Engineer: How does a small protein hold on to a helical surface where lysines and arginines crowd around a modest hydrophobic patch? That is the problem posed by large ribosomal subunit protein uL29 from a Candidatus Aminicenantes bacterium, and our binder has 68 residues to do it with.

The target sequence is: MKAKEIRAMPQSEIESKISEFQDKLFKQRIQKSLGQTENPYKIKQTKKDIARLLTILAEKRSENGESEPNTKNTPTGKEK

The starting binder is: GPPPSPETRRAIEQLIPVLRDILSDGDLDEELVAGSLRVYIRNGVSEDIIQEIRDRAEAVRERRARAQ

Analyst: All structures and outcomes here are computed, and none is measured. In the starting model, binder L15, V18 and L32 gather around target A51, with L15 also reaching target L54 and T55. Beside them, binder D21, D25, D27 and D29 face target R29, K47, K48 and R52. Each design is compared with the best so far, the working design.

Engineer: What comes of I12V/Y40F, in the binder's first and second helices?

Analyst: Computed binding is about the same. Valine is a carbon smaller than isoleucine, and either only grazes target A58. Position 40 has no lasting contact with or without its hydroxyl. Binder V39 picks up packing on target T55, but the start remains the working design.

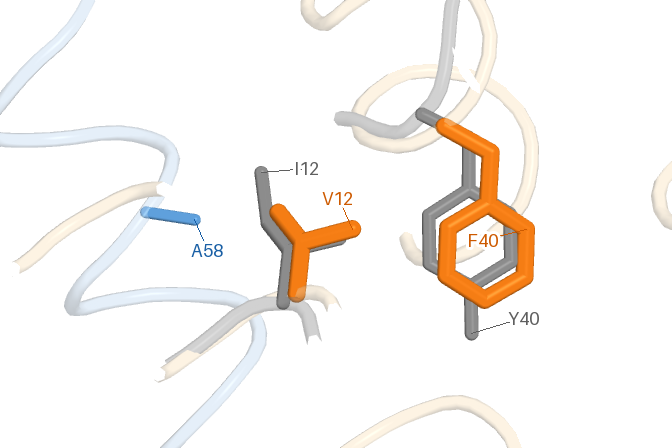
I12V/Y40F is shown with target A58, with old side chains in gray, new ones in orange and target residues in blue. Dashes in these pictures mark polar contacts in a single prediction; a bond that most other predictions lack is treated as absent in the text.

Engineer: And R9A/G35A, in the same two helices?

Analyst: The predicted effect is neutral. Binder position 9 stays clear of the target, and position 35 merely brushes target T55 and E59 as either glycine or alanine. Alanine generally suits a helix better than glycine, but no advantage shows here.

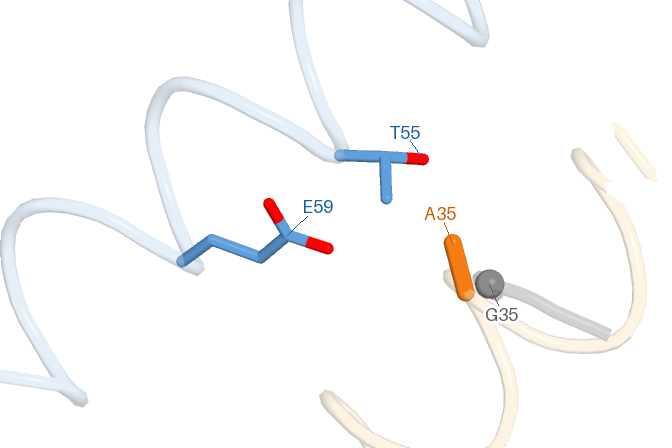
G35A is shown with target T55 and E59.

Engineer: What about I12Q/D27N/R38I?

Analyst: It is expected to be a much weaker binder, with no reliable placement on the target. Binder D27, in the loop between the first two helices, pairs with target K48, and binder R38 with target E59. Neither asparagine nor isoleucine can keep such a salt bridge. Those losses may explain the result, though I12Q also makes a peripheral position polar.

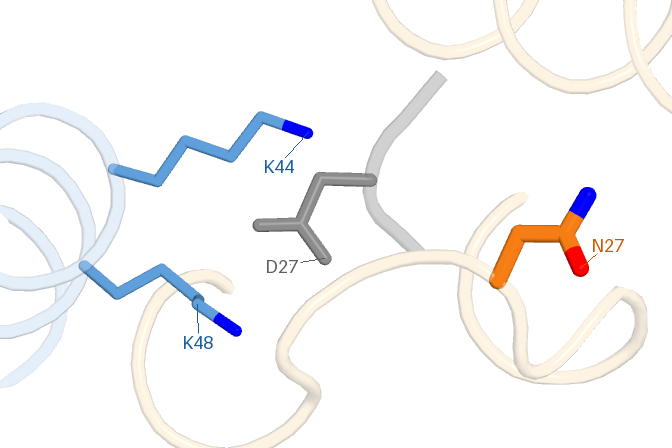
D27N, laid onto the earlier design's pose, is shown with target K44 and K48.

Engineer: How does L15F/L32Q fare?

Analyst: Computed binding goes down sharply, and the model cannot settle on a complex. Binder L15 normally rests on target A51, L54 and T55, and binder L32 on target A51 and R52. A rigid ring may fit the first spot poorly, and a polar amide may be a poor cover for the second. Either could be responsible.

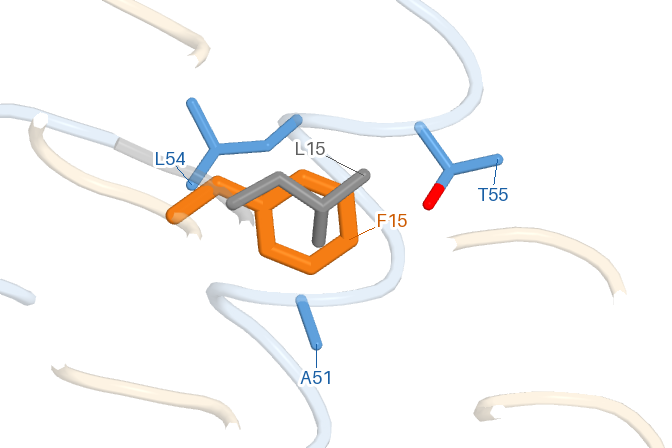
L15F is shown with target A51, L54 and T55.

Engineer: What does S5R/Q14V do?

Analyst: Predicted binding hardly moves. Valine at binder position 14, in the first helix, gives up glutamine's hydrogen bond to target Q22 but still lies against target L54, so that bond appears dispensable. Position 5, in the opening loop, only skims target R61 as serine or arginine.

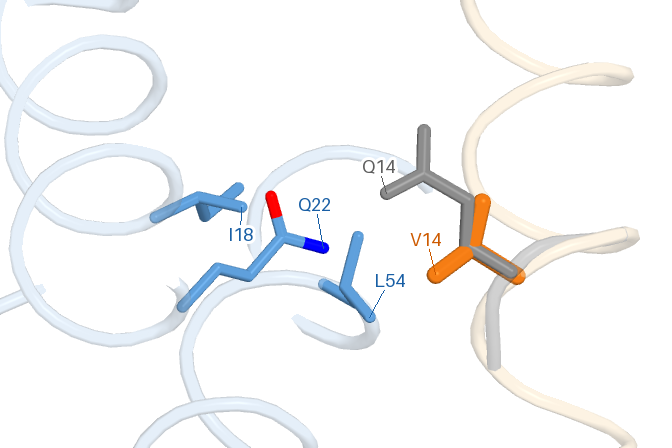
Q14V is shown with target I18, Q22 and L54.

Engineer: How about L15M/N43L?

Analyst: The predicted effect is strongly negative. Methionine keeps the contacts with target L54 and T55 but loses A51. Leucine at binder position 43, in the second helix, cannot make asparagine's hydrogen bond to target S62, and binder V39 comes away from target A58. Branched leucine may fill position 15 better than methionine, but the loss cannot be assigned to one mutation.

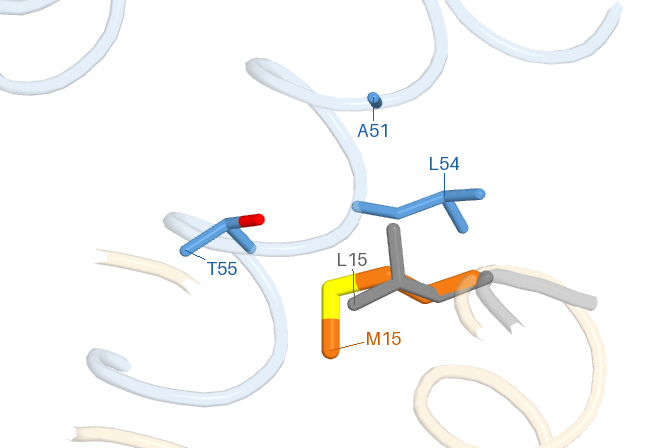
L15M is shown with target A51, L54 and T55.

Engineer: What happens with I22V/D25S/L32D?

Analyst: This is expected to be a far weaker binder, and its position is unresolved. Binder I22, in the first helix, leans on target K47 and K48, whose long carbon stems offer hydrophobic surface. Valine has less reach, serine cannot keep binder D25's salt bridge to target K47, and aspartate replaces leucine against target A51. Any benefit from an acid near target R52 seems to be outweighed.

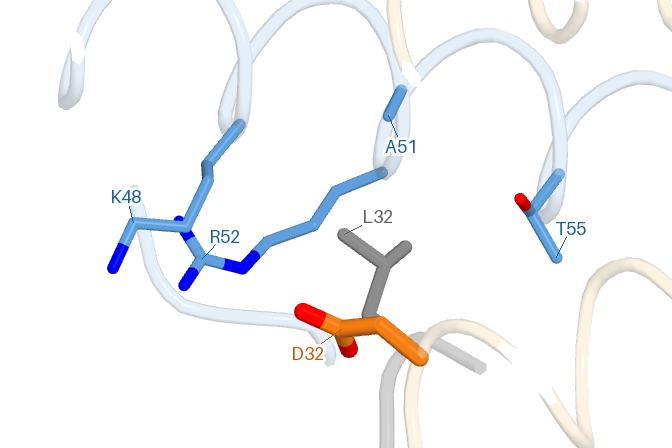
L32D, laid onto the earlier design's pose, is shown with target K48, A51, R52 and T55.

Engineer: And Q14F/L32R?

Analyst: Computed binding goes down steeply, leaving no trustworthy arrangement. Arginine at binder position 32 would put a positive charge beside target R52, where leucine supplies nonpolar packing. That is a plausible cause, although phenylalanine could also be too bulky for glutamine's place between target Q22 and L54.

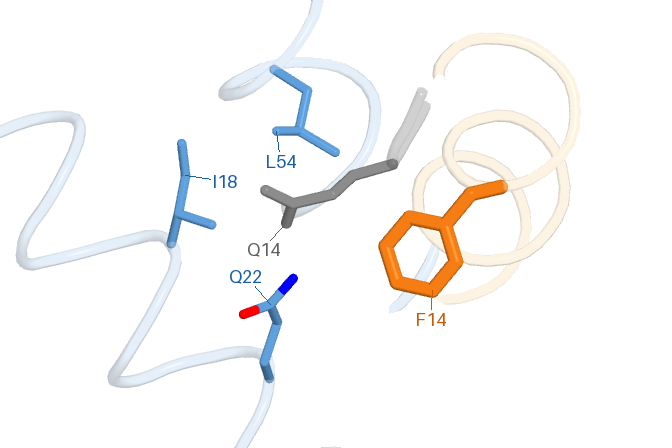
Q14F, laid onto the earlier design's pose, is shown with target I18, Q22 and L54.

Engineer: What is the outlook for P2R/Q14R/D29N?

Analyst: It is expected to be a weaker binder. Binder R14 trades the hydrogen bond to target Q22 for a salt bridge to target E15 and still touches L54, while binder A11 gains contact with target L57. Position 2 stays out of contact. In the loop, however, neutral N29 loses aspartate's salt bridge to target R52, which may cost more than the gains return.

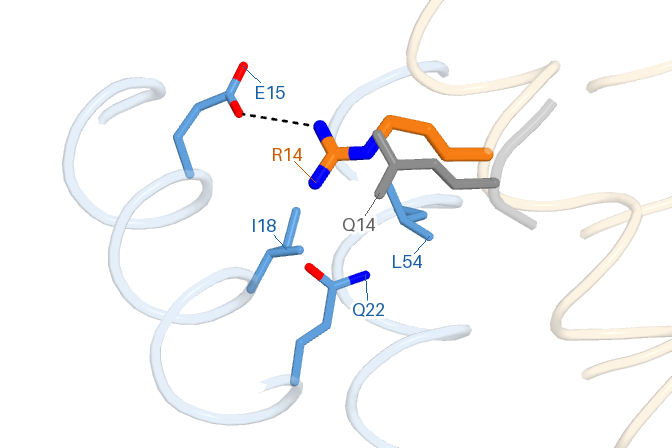
Q14R is shown with target E15, I18, Q22 and L54.

Engineer: Where does Q14H/D21K/R42G land?

Analyst: The predicted effect is heavily negative, and no dependable complex emerges. Binder D21, in the first helix, bridges target R29 and K47, so lysine would turn two attractions into repulsions. That is the likeliest explanation, but histidine also alters the side chain next to target L54, and glycine may loosen the second helix where binder R42 just reaches target E63.

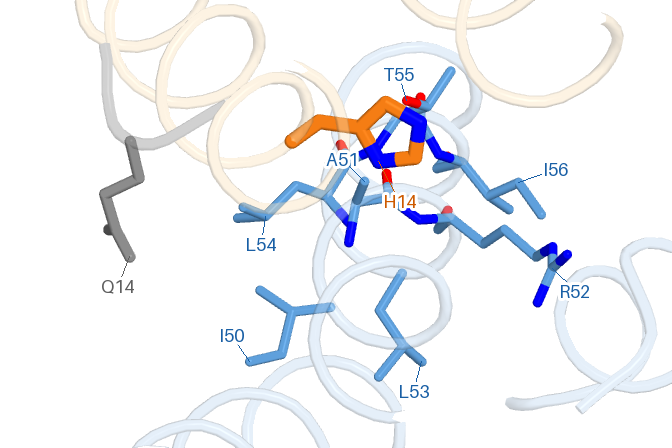
Q14H, laid onto the earlier design's pose, is shown with target residues I50 through I56.

Engineer: What about the neighboring pair D21I/I22T?

Analyst: Computed binding goes down by a wide margin, with the binder's location left uncertain. Isoleucine offers no charge to target R29 and K47, while threonine offers less hydrophobic surface to target K47 and K48. The site seems to prefer the original order, an acid for the charged tips and then a hydrocarbon for the stems.

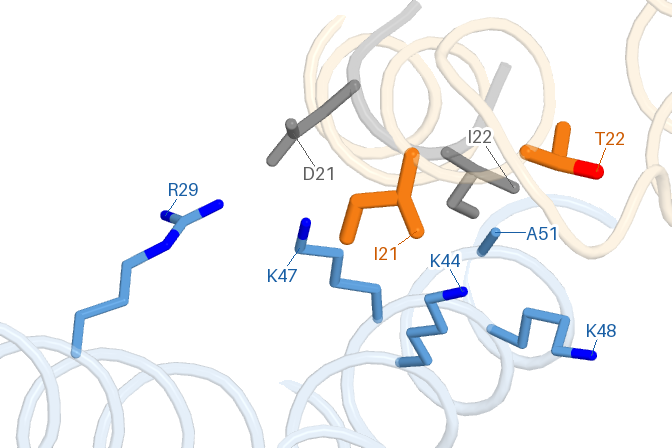
D21I/I22T, laid onto the earlier design's pose, is shown with target R29, K44, K47, K48 and A51.

Engineer: And E7D/D21E, both in the first helix?

Analyst: The predicted effect is negligible. The longer E21 keeps both salt bridges to target R29 and K47. The shorter D7 touches target R61 without glutamate's salt bridge and sits near like-charged target E15, and binder V18 loses its packing on target A51. Either acid seems workable at position 21. The starting binder is still the working design.

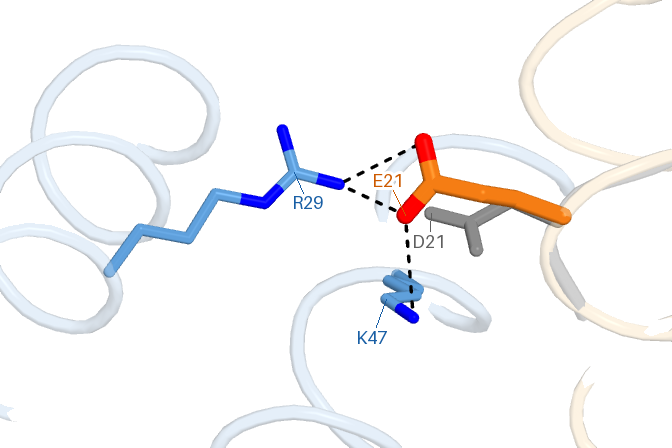
D21E is shown with target R29 and K47.

Engineer: How does L15F/R38K/N43E do?

Analyst: It is expected to be a much weaker binder, without a credible docked structure. Phenylalanine again replaces the leucine on target A51, L54 and T55, this time with binder L32 intact, which adds to the suspicion that the ring fits badly. Still, lysine may pair differently with target E59, and glutamate changes the partner of target S62.

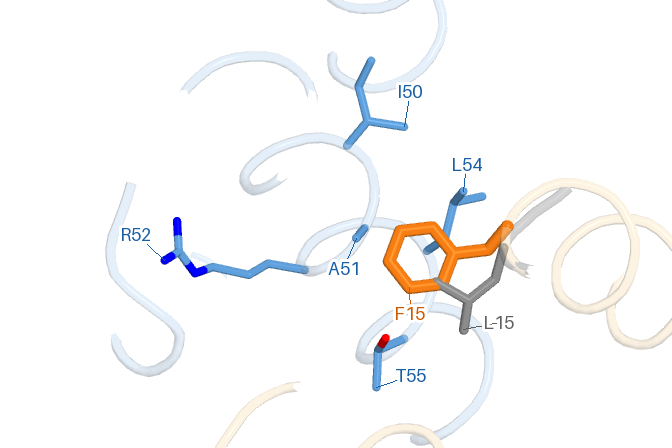
L15F, laid onto the earlier design's pose, is shown with target I50, A51, R52, L54 and T55.

Engineer: What comes of P17A/D21E/I41R?

Analyst: Computed binding goes up, and this becomes the working design. Binder E21 holds both salt bridges and the packing on target K47. Binder V18 gains contact with K47 too, and binder E7 gains a backbone hydrogen bond to target R61, while binder T8 leaves target A58. Positions 17 and 41 make no lasting target contact. Removing a proline may steady the first helix, but no mutation can be credited alone, and D21E brought no gain alongside E7D.

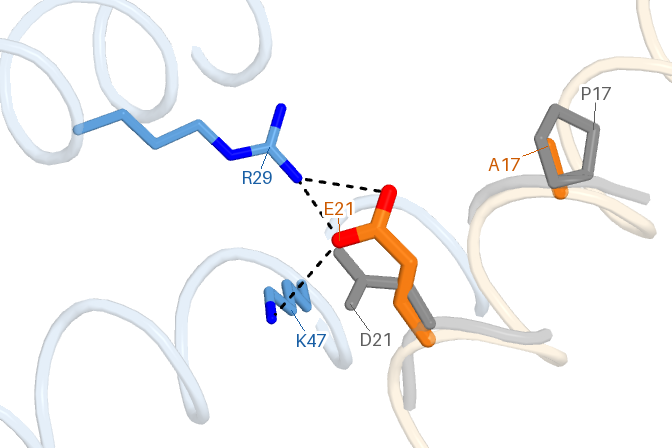
D21E and P17A are shown with target R29 and K47.

Engineer: On that background, what does E7M/L15H/D25V do?

Analyst: The predicted effect is strongly negative, and the model finds no convincing fit. Histidine brings a polar ring to leucine's place on target A51, L54 and T55, and valine removes the charge that pairs with target K47. Both are plausible causes. Methionine also removes an acid near target R61, though a backbone bond need not depend on the side chain.

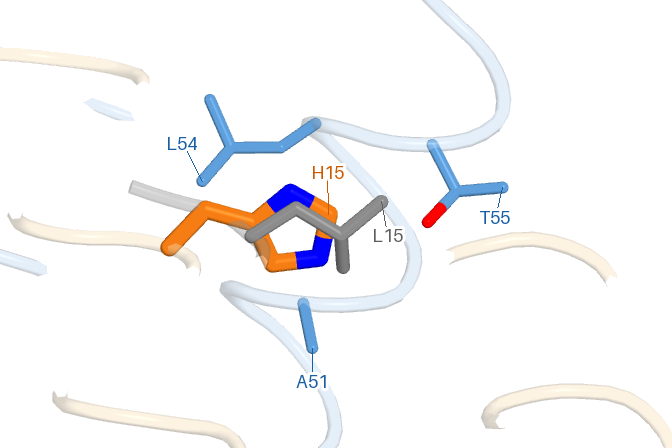
L15H is shown with target A51, L54 and T55.

Engineer: And P4N/E21Y/N43S?

Analyst: Computed binding goes down a long way, with no clear pose. In the working design, binder P4 is out of contact and N43 only grazes target S62. That points toward tyrosine, which cannot replace glutamate's salt bridges to target R29 and K47, though the other mutations are not cleared.

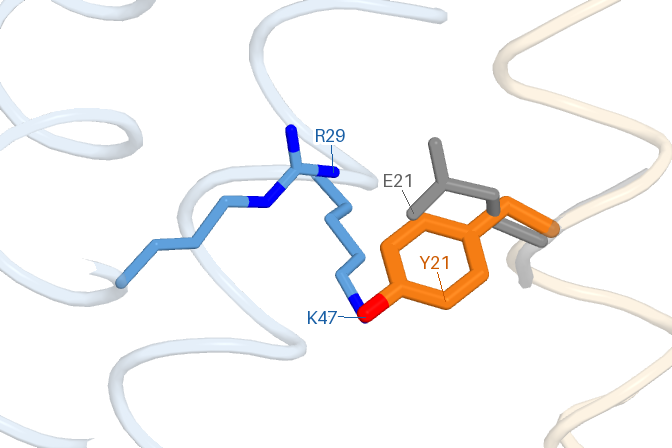
E21Y is shown with target R29 and K47.

Engineer: What about L19W/E47P, in the binder's first and third helices?

Analyst: It is expected to be a stronger binder and becomes the working design. Tryptophan just reaches target A51, where leucine has no lasting contact, and binder position 47 stays away from the target. Binder L32 gains packing on target K48, and binder R38 no longer sits near like-charged target R7. The large ring may adjust how the helices sit, but the mutated residues' own contacts explain little.

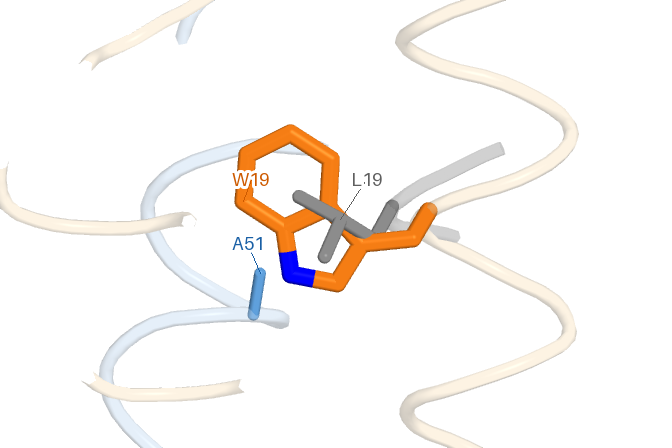
L19W is shown with target A51.

Engineer: Which design is best overall?

Analyst: That one, which carries P17A/L19W/D21E/I41R/E47P. It is expected to be a far stronger binder than the start, and its interface is modelled with confidence.

Its sequence is: GPPPSPETRRAIEQLIAVWREILSDGDLDEELVAGSLRVYRRNGVSPDIIQEIRDRAEAVRERRARAQ

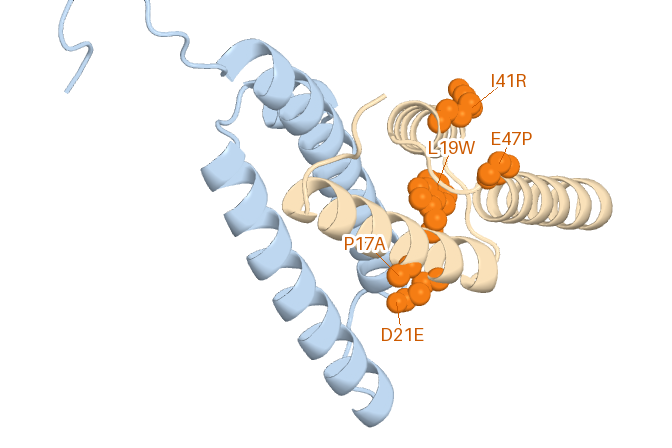
The whole final complex has the target in pale blue, the binder in pale orange and the side chains that differ from the start as orange spheres.

Engineer: So what does this target want from a binder?

Analyst: The predictions favor a hydrophobic center bordered by acids. Binder L15, V18, I22 and L32 cover target A51, L54, T55 and the stems of K47, K48 and R52. Acids at binder positions 21, 25, 27 and 29 meet target R29, K47, K48 and R52, with glutamate or aspartate serving at 21. Farther along, binder V39 rests on target A58, and binder S36 and N43 hydrogen-bond to target T55 and S62.

The predictions go against designs that replace L15, put polar or charged groups at 32, shrink I22, or neutralize or reverse those acids, although each such change comes with other mutations. They favor keeping this core and varying its surroundings, since four of the five retained mutations lie at positions that start with no steady target contact.